Interviewer: What chemical problem does this site pose for a nanobody?

Designer: The target, a biotin/lipoyl-containing protein from Pseudonocardia, offers a strand where acidic and hydrophobic side chains alternate, with loops nearby. A binder has to cover the greasy parts while leaving charges and backbone groups with partners or access to water. All the structures and outcomes here are computational predictions, judged at the binding interface, not measurements.

Interviewer: The target sequence is MAELVVPRLGVSVTTVTIVEWLAEDGASVLAGDPVLTVATDKTEVEIEAVADGVLRHGAEPESDHPVGAVIGAID

The starting nanobody is QVQLVESGGGSVQAGGSLRLSCAASGYISSTYILGWFRQAPGKEREGVAALVEALGVKYYADSVKGRFTVSLDNAKNTVYLQMNSLKPEDTALYYCAAGPYTSDDFDKPENYDYWGQGTQVTVSA

Backbone model:
Amino acid sequence: MAELVVPRLGVSVTTVTIVEWLAEDGASVLAGDPVLTVATDKTEVEIEAVADGVLRHGAEPESDHPVGAVIGAID
Amino acid sequence: QVQLVESGGGSVQAGGSLRLSCAASGYISSTYILGWFRQAPGKEREGVAALVEALGVKYYADSVKGRFTVSLDNAKNTVYLQMNSLKPEDTALYYCAAGPYTSDDFDKPENYDYWGQGTQVTVSA
């Protein structure tokens, strides 16, 4: 299992908002597949799967999370 | 020291596809931002897409989301921009760029230290 965490997007970004999941909960994904879009106050960022496996959603769209928060997993 | 060389530009009709390549000579850290910019005549240079390999993140301008995909082939030290569903407004000189990643300002040219010479993309109606 690999955790999906909010990445460190630079010194000025402390939180992100979940915009949408790009792959369904329970979907099989490969490392490098786009899985999630989050927003900073400046732009949207596409987050990729860090490993092959089964994607688990851990955050709802429109919710806010700090850098380093666990927002999903890949089993 | 890094040199960036773009290729793959050309002319295509609207709705078509092109893939741009950016071959890098020299070492580029996986923590760098690798980006694509474009500049149409009479307009300012704008950020198109970028990635940071170490973070597993990609950025896209709103105007290209869903149509363009940026990717990296580490074995070939090459960054790609796959451009699908091309529109006449995508006509521009496209530049590859690389720099240290310090913020989510992927579309600010001042954050990039290395630039290619550009490759022309022309999309006819």

With both chains numbered sequentially, how do they meet?

Designer: The nanobody's CDR2 runs along the target strand, with backbone hydrogen bonds to Glu46 and Glu48. CDR3 reaches the target loops around Leu9 and Lys42, and framework Lys65 forms a salt bridge with target Glu44. This design is the first baseline.

Interviewer: What does Ser103 to Gly in CDR3 do?

Designer: It is predicted to be severely damaging, and no reliable binding pose emerges. The serine only grazes target Leu9 and Gly10, so its contacts explain little. Glycine may make the loop too flexible.

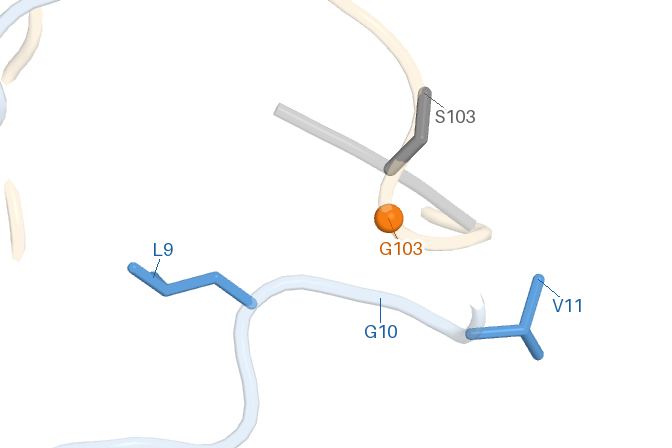
Ser103 to Gly near target Leu9, Gly10 and Val11, with the variant overlaid on the earlier pose and the old side chain gray, the new orange and the target blue. Each close-up shows one of several predicted models, with close polar atoms joined by dashes; the text counts only contacts that most of the models share.

Interviewer: And its neighbor, Asp104 to Tyr?

Designer: That substitution is predicted to be damaging. The aspartate hydrogen-bonds to target Thr40, lies against Lys42 and Thr43, and makes a backbone bond with Leu9. Tyrosine removes a negative charge near target Asp41, but the pose becomes uncertain, perhaps because a ring is too bulky here.

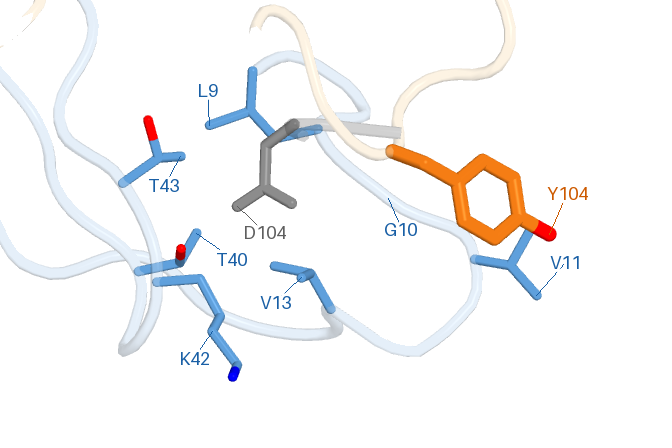
Asp104 to Tyr, with target Leu9, Thr40, Lys42 and Thr43.

Interviewer: How about Lys58 to Ser in CDR2?

Designer: The prediction is that it is very damaging. Lysine lies along target Glu48 and forms a salt bridge with it, while its backbone bonds to Glu46. Serine has neither the reach nor the charge, which plausibly explains why no convincing pose remains.

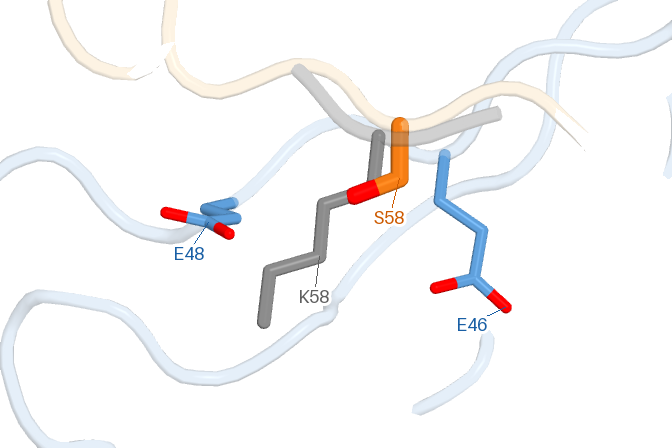
Lys58 to Ser, with target Glu46 and Glu48.

Interviewer: What happens with Tyr59 to Arg?

Designer: This candidate is predicted to be severely damaging, with no dependable pose. The tyrosine in CDR2 rests on target Thr43 and Val45. A flexible, charged side chain is probably a poor replacement for a ring on that uncharged patch.

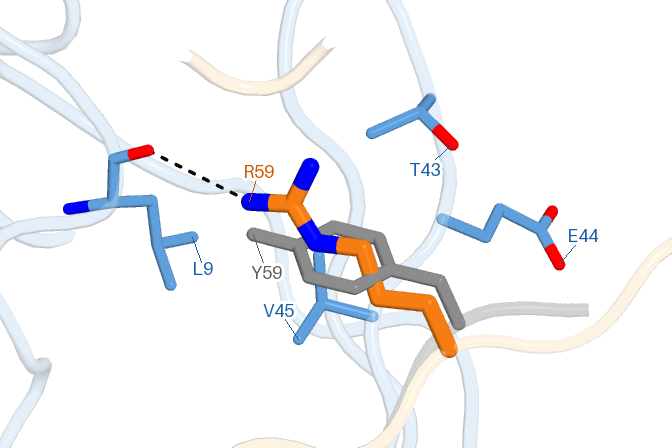
Tyr59 to Arg, with target Thr43, Glu44 and Val45.

Interviewer: In CDR3, what about Tyr101 to Leu?

Designer: It is predicted to be strongly advantageous and becomes the baseline. Tyrosine touches target Leu9 and hydrogen-bonds to its backbone; leucine keeps only the hydrophobic contact. Around it, the binder's Asp104 settles against Leu9, Phe106 against Val45 and Tyr60 against Glu46, while Tyr59 eases off Thr43 and Val45, and Asp104 packs less on Thr40. The smaller side chain seems to let the surfaces fit together better.

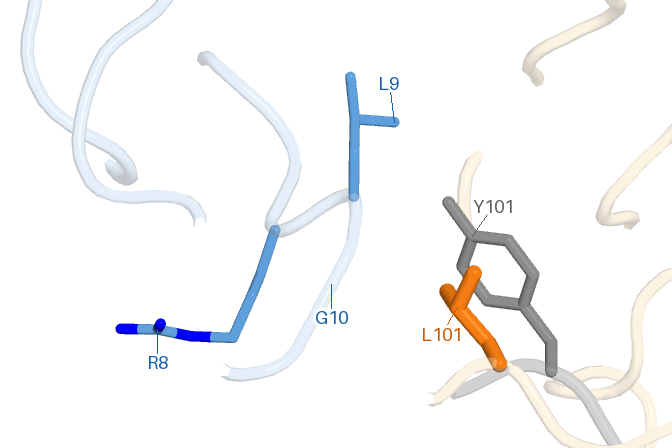
Tyr101 to Leu, with target Arg8, Leu9 and Gly10.

Interviewer: What does Ala54 to Gly change?

Designer: It is predicted to be damaging, although neither residue has a lasting contact with the target. The neighboring Leu55 loses its hold on target Pro7, so the alanine may help shape CDR2.

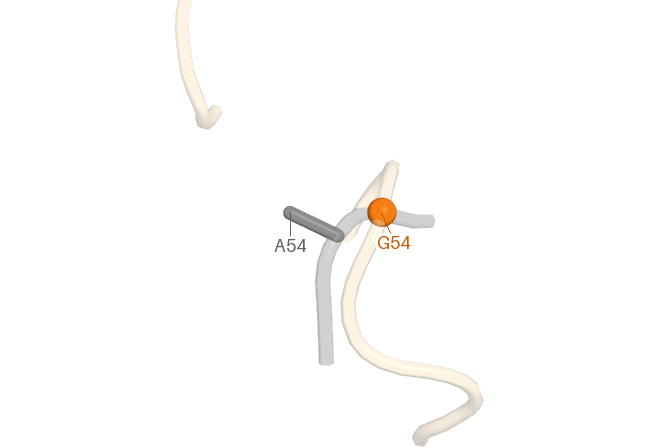
Ala54 to Gly, with no target residue close enough to draw.

Interviewer: And Asp105 to Ser?

Designer: The substitution is predicted to be heavily damaging. This CDR3 aspartate lies against target Lys42 and forms a salt bridge with it. Serine cannot balance that charge, a likely reason the candidate has no trustworthy pose.

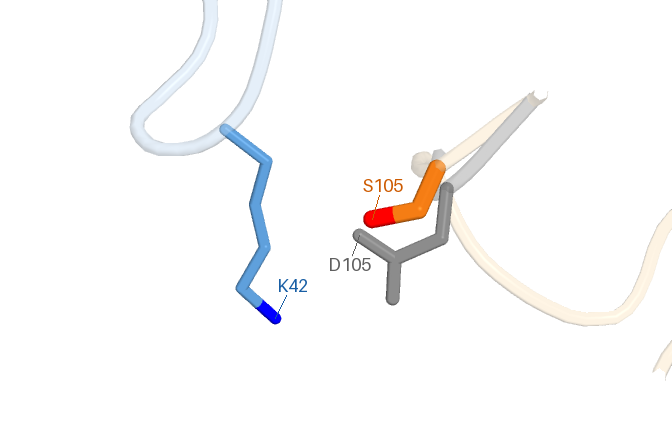
Asp105 to Ser, with target Lys42.

Interviewer: What is the outcome of Tyr59 to Leu?

Designer: Predicted to be very damaging. In this baseline the tyrosine only brushes target Thr43, Glu44 and Val45. Leucine does pack against Val45, but binder Val57 leaves Leu9, Tyr60 leaves Glu46, and Thr102 loses its backbone bond to Val11. The local gain apparently disturbs the wider fit.

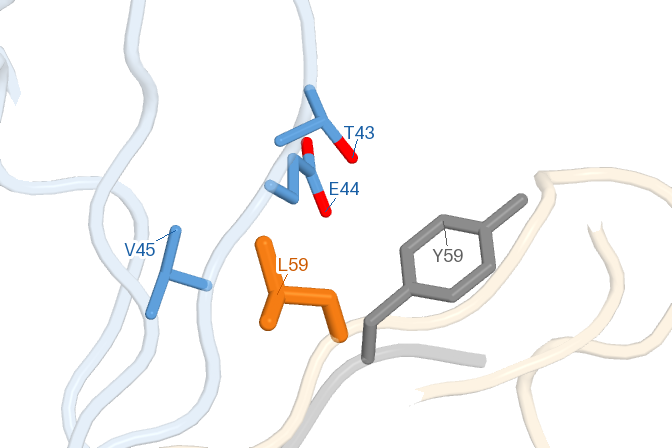
Tyr59 to Leu, with target Thr43, Glu44 and Val45.

Interviewer: How does Leu101 to Gly fare?

Designer: It is predicted to be severely damaging. Without a side chain, the position no longer holds target Leu9. Binder Tyr59 returns to Thr43 and Val45, but Leu55 and Val57 leave Pro7, and Tyr60 leaves Glu46. Taken with the tyrosine result, this suggests the position needs a medium-sized hydrophobic group.

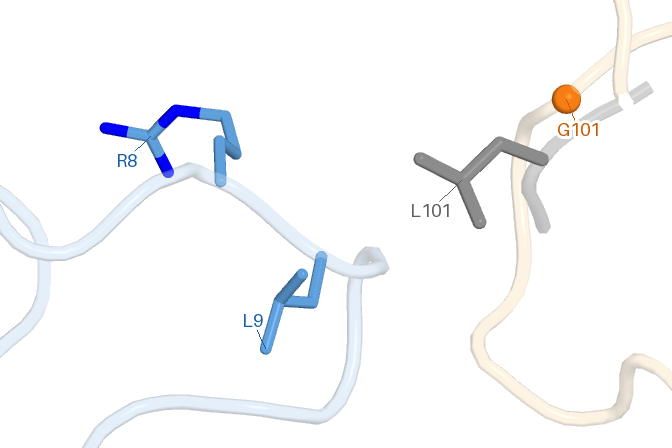
Leu101 to Gly, with target Arg8 and Leu9.

Interviewer: What about Gly56 to Ser in CDR2?

Designer: That is predicted to be advantageous, and it joins Leu101 in the baseline. Both residues make the same backbone hydrogen bond with target Glu48, so the contacts don't explain the gain. Serine may steady the backbone that forms the bond.

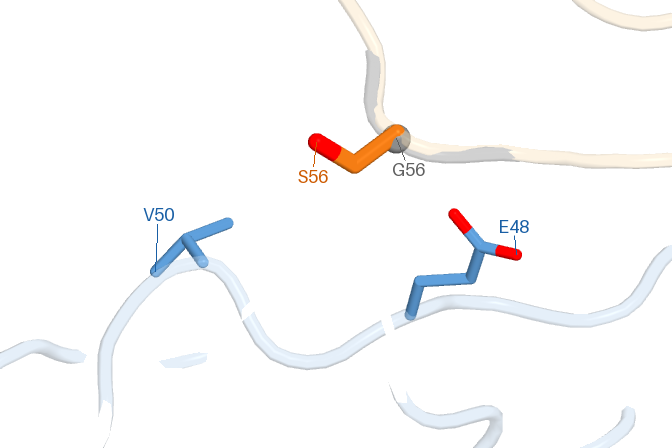
Gly56 to Ser, with target Glu48 and Val50.

Interviewer: Next door, what does Leu55 to Phe do?

Designer: The candidate is predicted to be very damaging. Phenylalanine sits on target Pro7 as leucine does, but binder Val57 loses its own contact with that proline. The larger ring may keep its neighbor from closing in.

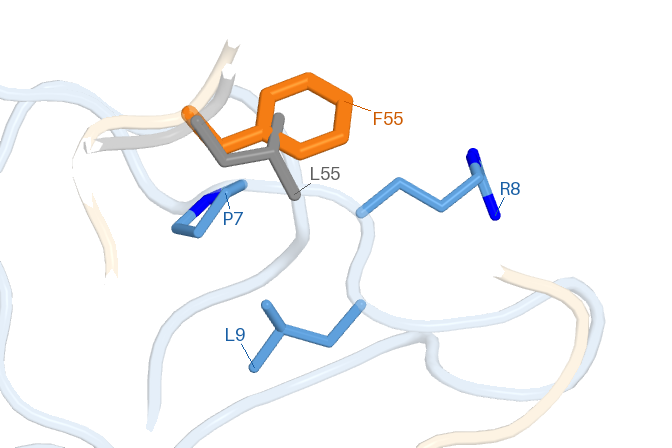
Leu55 to Phe, with target Pro7, Arg8 and Leu9.

Interviewer: And Gly99 to Ala in CDR3?

Designer: It is predicted to be advantageous and is carried into the baseline. Neither residue makes a persistent target contact, so any explanation is indirect. Alanine allows fewer backbone conformations and might help hold the loop in shape.

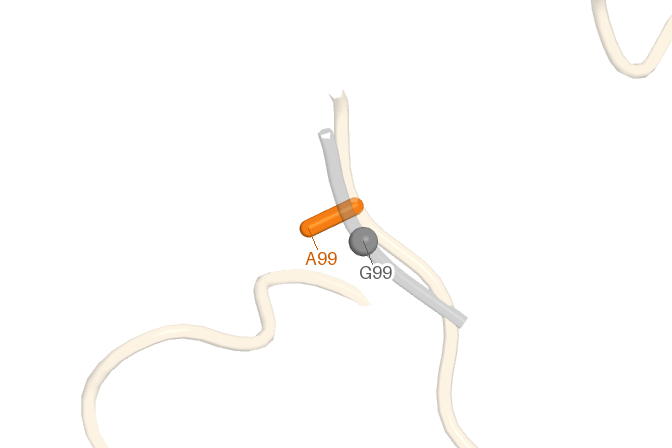
Gly99 to Ala, with no target residue close enough to draw.

Interviewer: What comes of Leu55 to Lys?

Designer: It is predicted to be severely damaging. Lysine gives up target Pro7 and only skims Glu48, without a salt bridge. Binder Leu101 gains Gly10 and Phe106 gains Thr43, but Val57 comes off Leu9. With phenylalanine also disfavored, the proline seems to suit a compact, nonpolar partner.

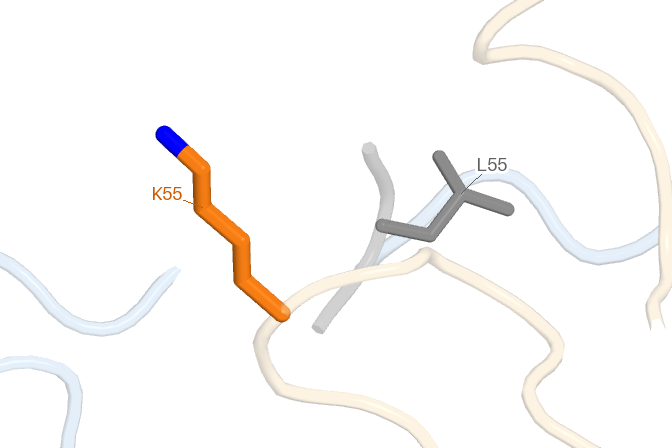
Leu55 to Lys, with the earlier binder overlaid on the new pose and no target residue close enough to draw.

Interviewer: How about Phe106 to Gly?

Designer: The prediction is that it is highly damaging, leaving no credible pose. This CDR3 ring touches both target Leu9 and Val45, spanning loop and strand. Removing it presumably opens a gap in the hydrophobic middle of the interface.

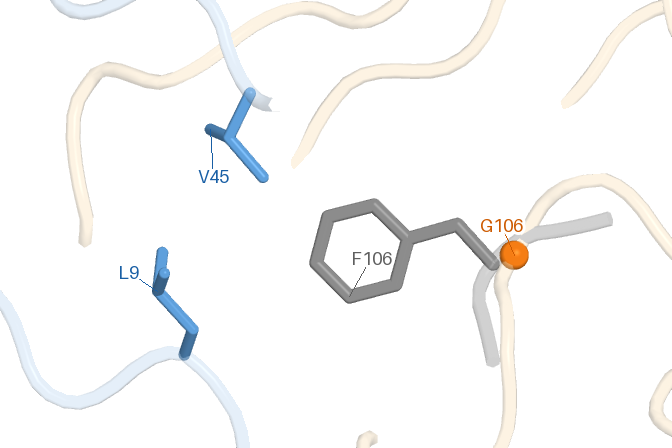
Phe106 to Gly, with target Leu9 and Val45.

Interviewer: What does Thr102 to Arg do?

Designer: It is predicted to be tolerated, with no real change, so the baseline keeps threonine. Either residue hydrogen-bonds to target Val11 backbone to backbone, which probably makes the side chain less important.

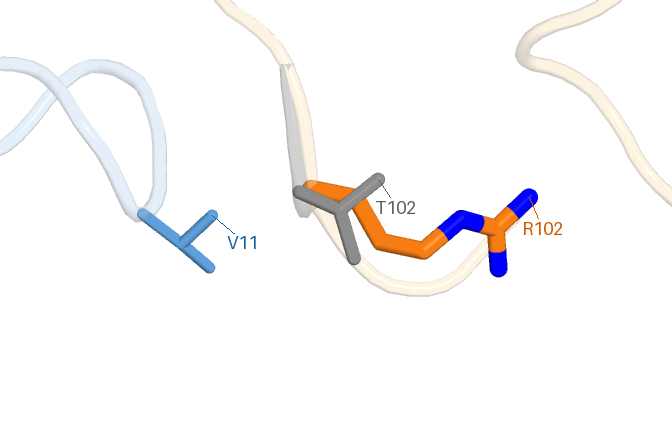
Thr102 to Arg, with target Val11.

Interviewer: And Ser56 to Arg?

Designer: That is also predicted to be tolerated, about level with the baseline, and serine stays. The backbone bond to target Glu48 persists, and arginine adds no salt bridge. Since such different side chains do equally well, the earlier gain may come simply from replacing glycine.

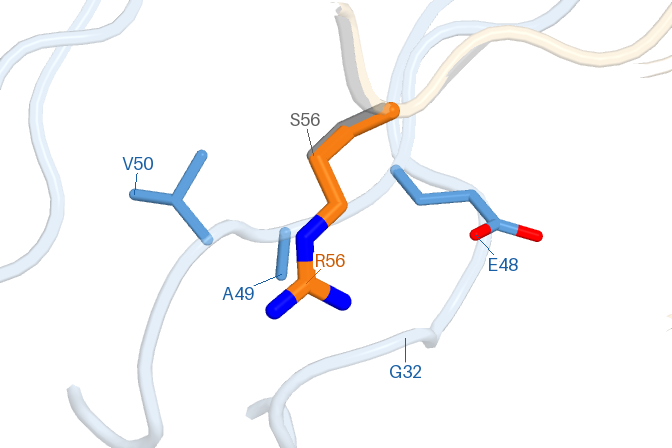
Ser56 to Arg, with target Glu48, Ala49 and Val50.

Interviewer: What happens with Tyr59 to Ile?

Designer: The substitution is predicted to be damaging. Isoleucine presses on target Val45, which the tyrosine hardly meets. Binder Asp104 trades packing on Leu9 for a backbone bond to it and packing on Thr40, while Val57 loses Leu9 and Tyr60 loses Glu46. Leucine causes those same losses at Val57 and Tyr60, suggesting that a branched side chain here shifts the binder unfavorably.

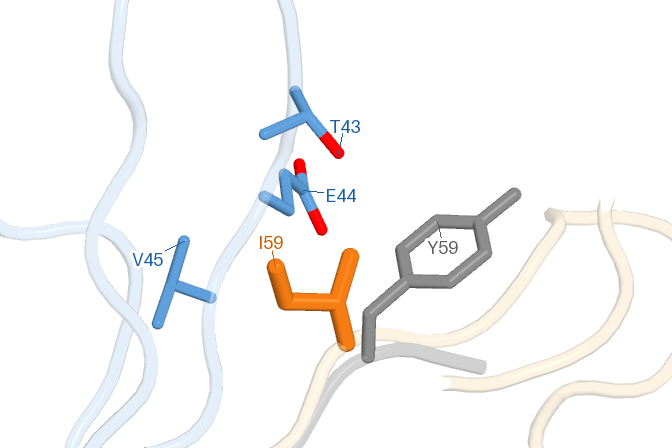
Tyr59 to Ile, with target Thr43, Glu44 and Val45.

Interviewer: And Phe106 to Trp?

Designer: It is predicted to be damaging. Tryptophan packs against target Thr43 and hydrogen-bonds to it, but abandons Leu9 and Val45. Binder Tyr59 gains Thr43 and Val45, and Asp104 gains Gly10, yet Leu101 loses Leu9, Val57 loses Pro7 and Tyr60 loses Glu46. The bigger ring seems to fit poorly where phenylalanine sits.

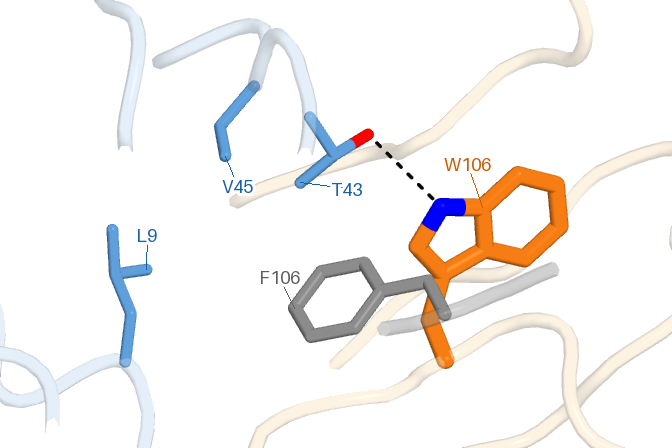
Phe106 to Trp, with target Leu9, Thr43 and Val45.

Interviewer: Which design comes out best overall?

Designer: The one carrying Tyr101 to Leu, Gly56 to Ser and Gly99 to Ala. It is predicted to be far better than the start, with a confidently modelled interface. Its sequence is QVQLVESGGGSVQAGGSLRLSCAASGYISSTYILGWFRQAPGKEREGVAALVEALSVKYYADSVKGRFTVSLDNAKNTVYLQMNSLKPEDTALYYCAAAPLTSDDFDKPENYDYWGQGTQVTVSA

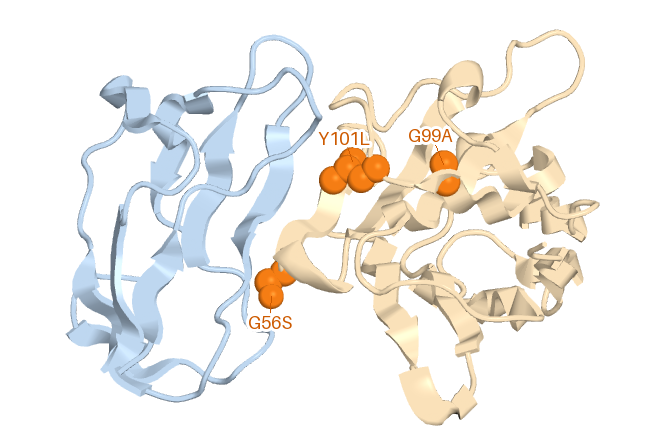
The final complex, with the target pale blue, the binder pale orange and the side chains that differ from the start as orange spheres.

Interviewer: So what does this target want from a binder?

Designer: The predictions favor closely sized hydrophobic side chains over target Pro7, Leu9 and Val45. In the binder, that means Leu55 on the proline, Leu101 on the leucine, Phe106 between leucine and valine, and Val57 touching these residues and Ile47. Around them, the predictions favor Lys58 pairing with target Glu48, Asp104 bonding to Thr40 and Asp105 beside Lys42. Framework Tyr60 and Lys65 meet target Glu46 and Glu44.

Binder positions 56 and 102 bond through the backbone and accept arginine as readily as a small polar residue. Tyrosine remains preferred at 59 despite its light contact. The things to avoid are glycine at 54, 56, 99, 101, 103 or 106, larger side chains at 55, 101, 104 or 106, removing the charge at 58 or 105, and gaining a local contact at the expense of the surrounding hydrophobic fit.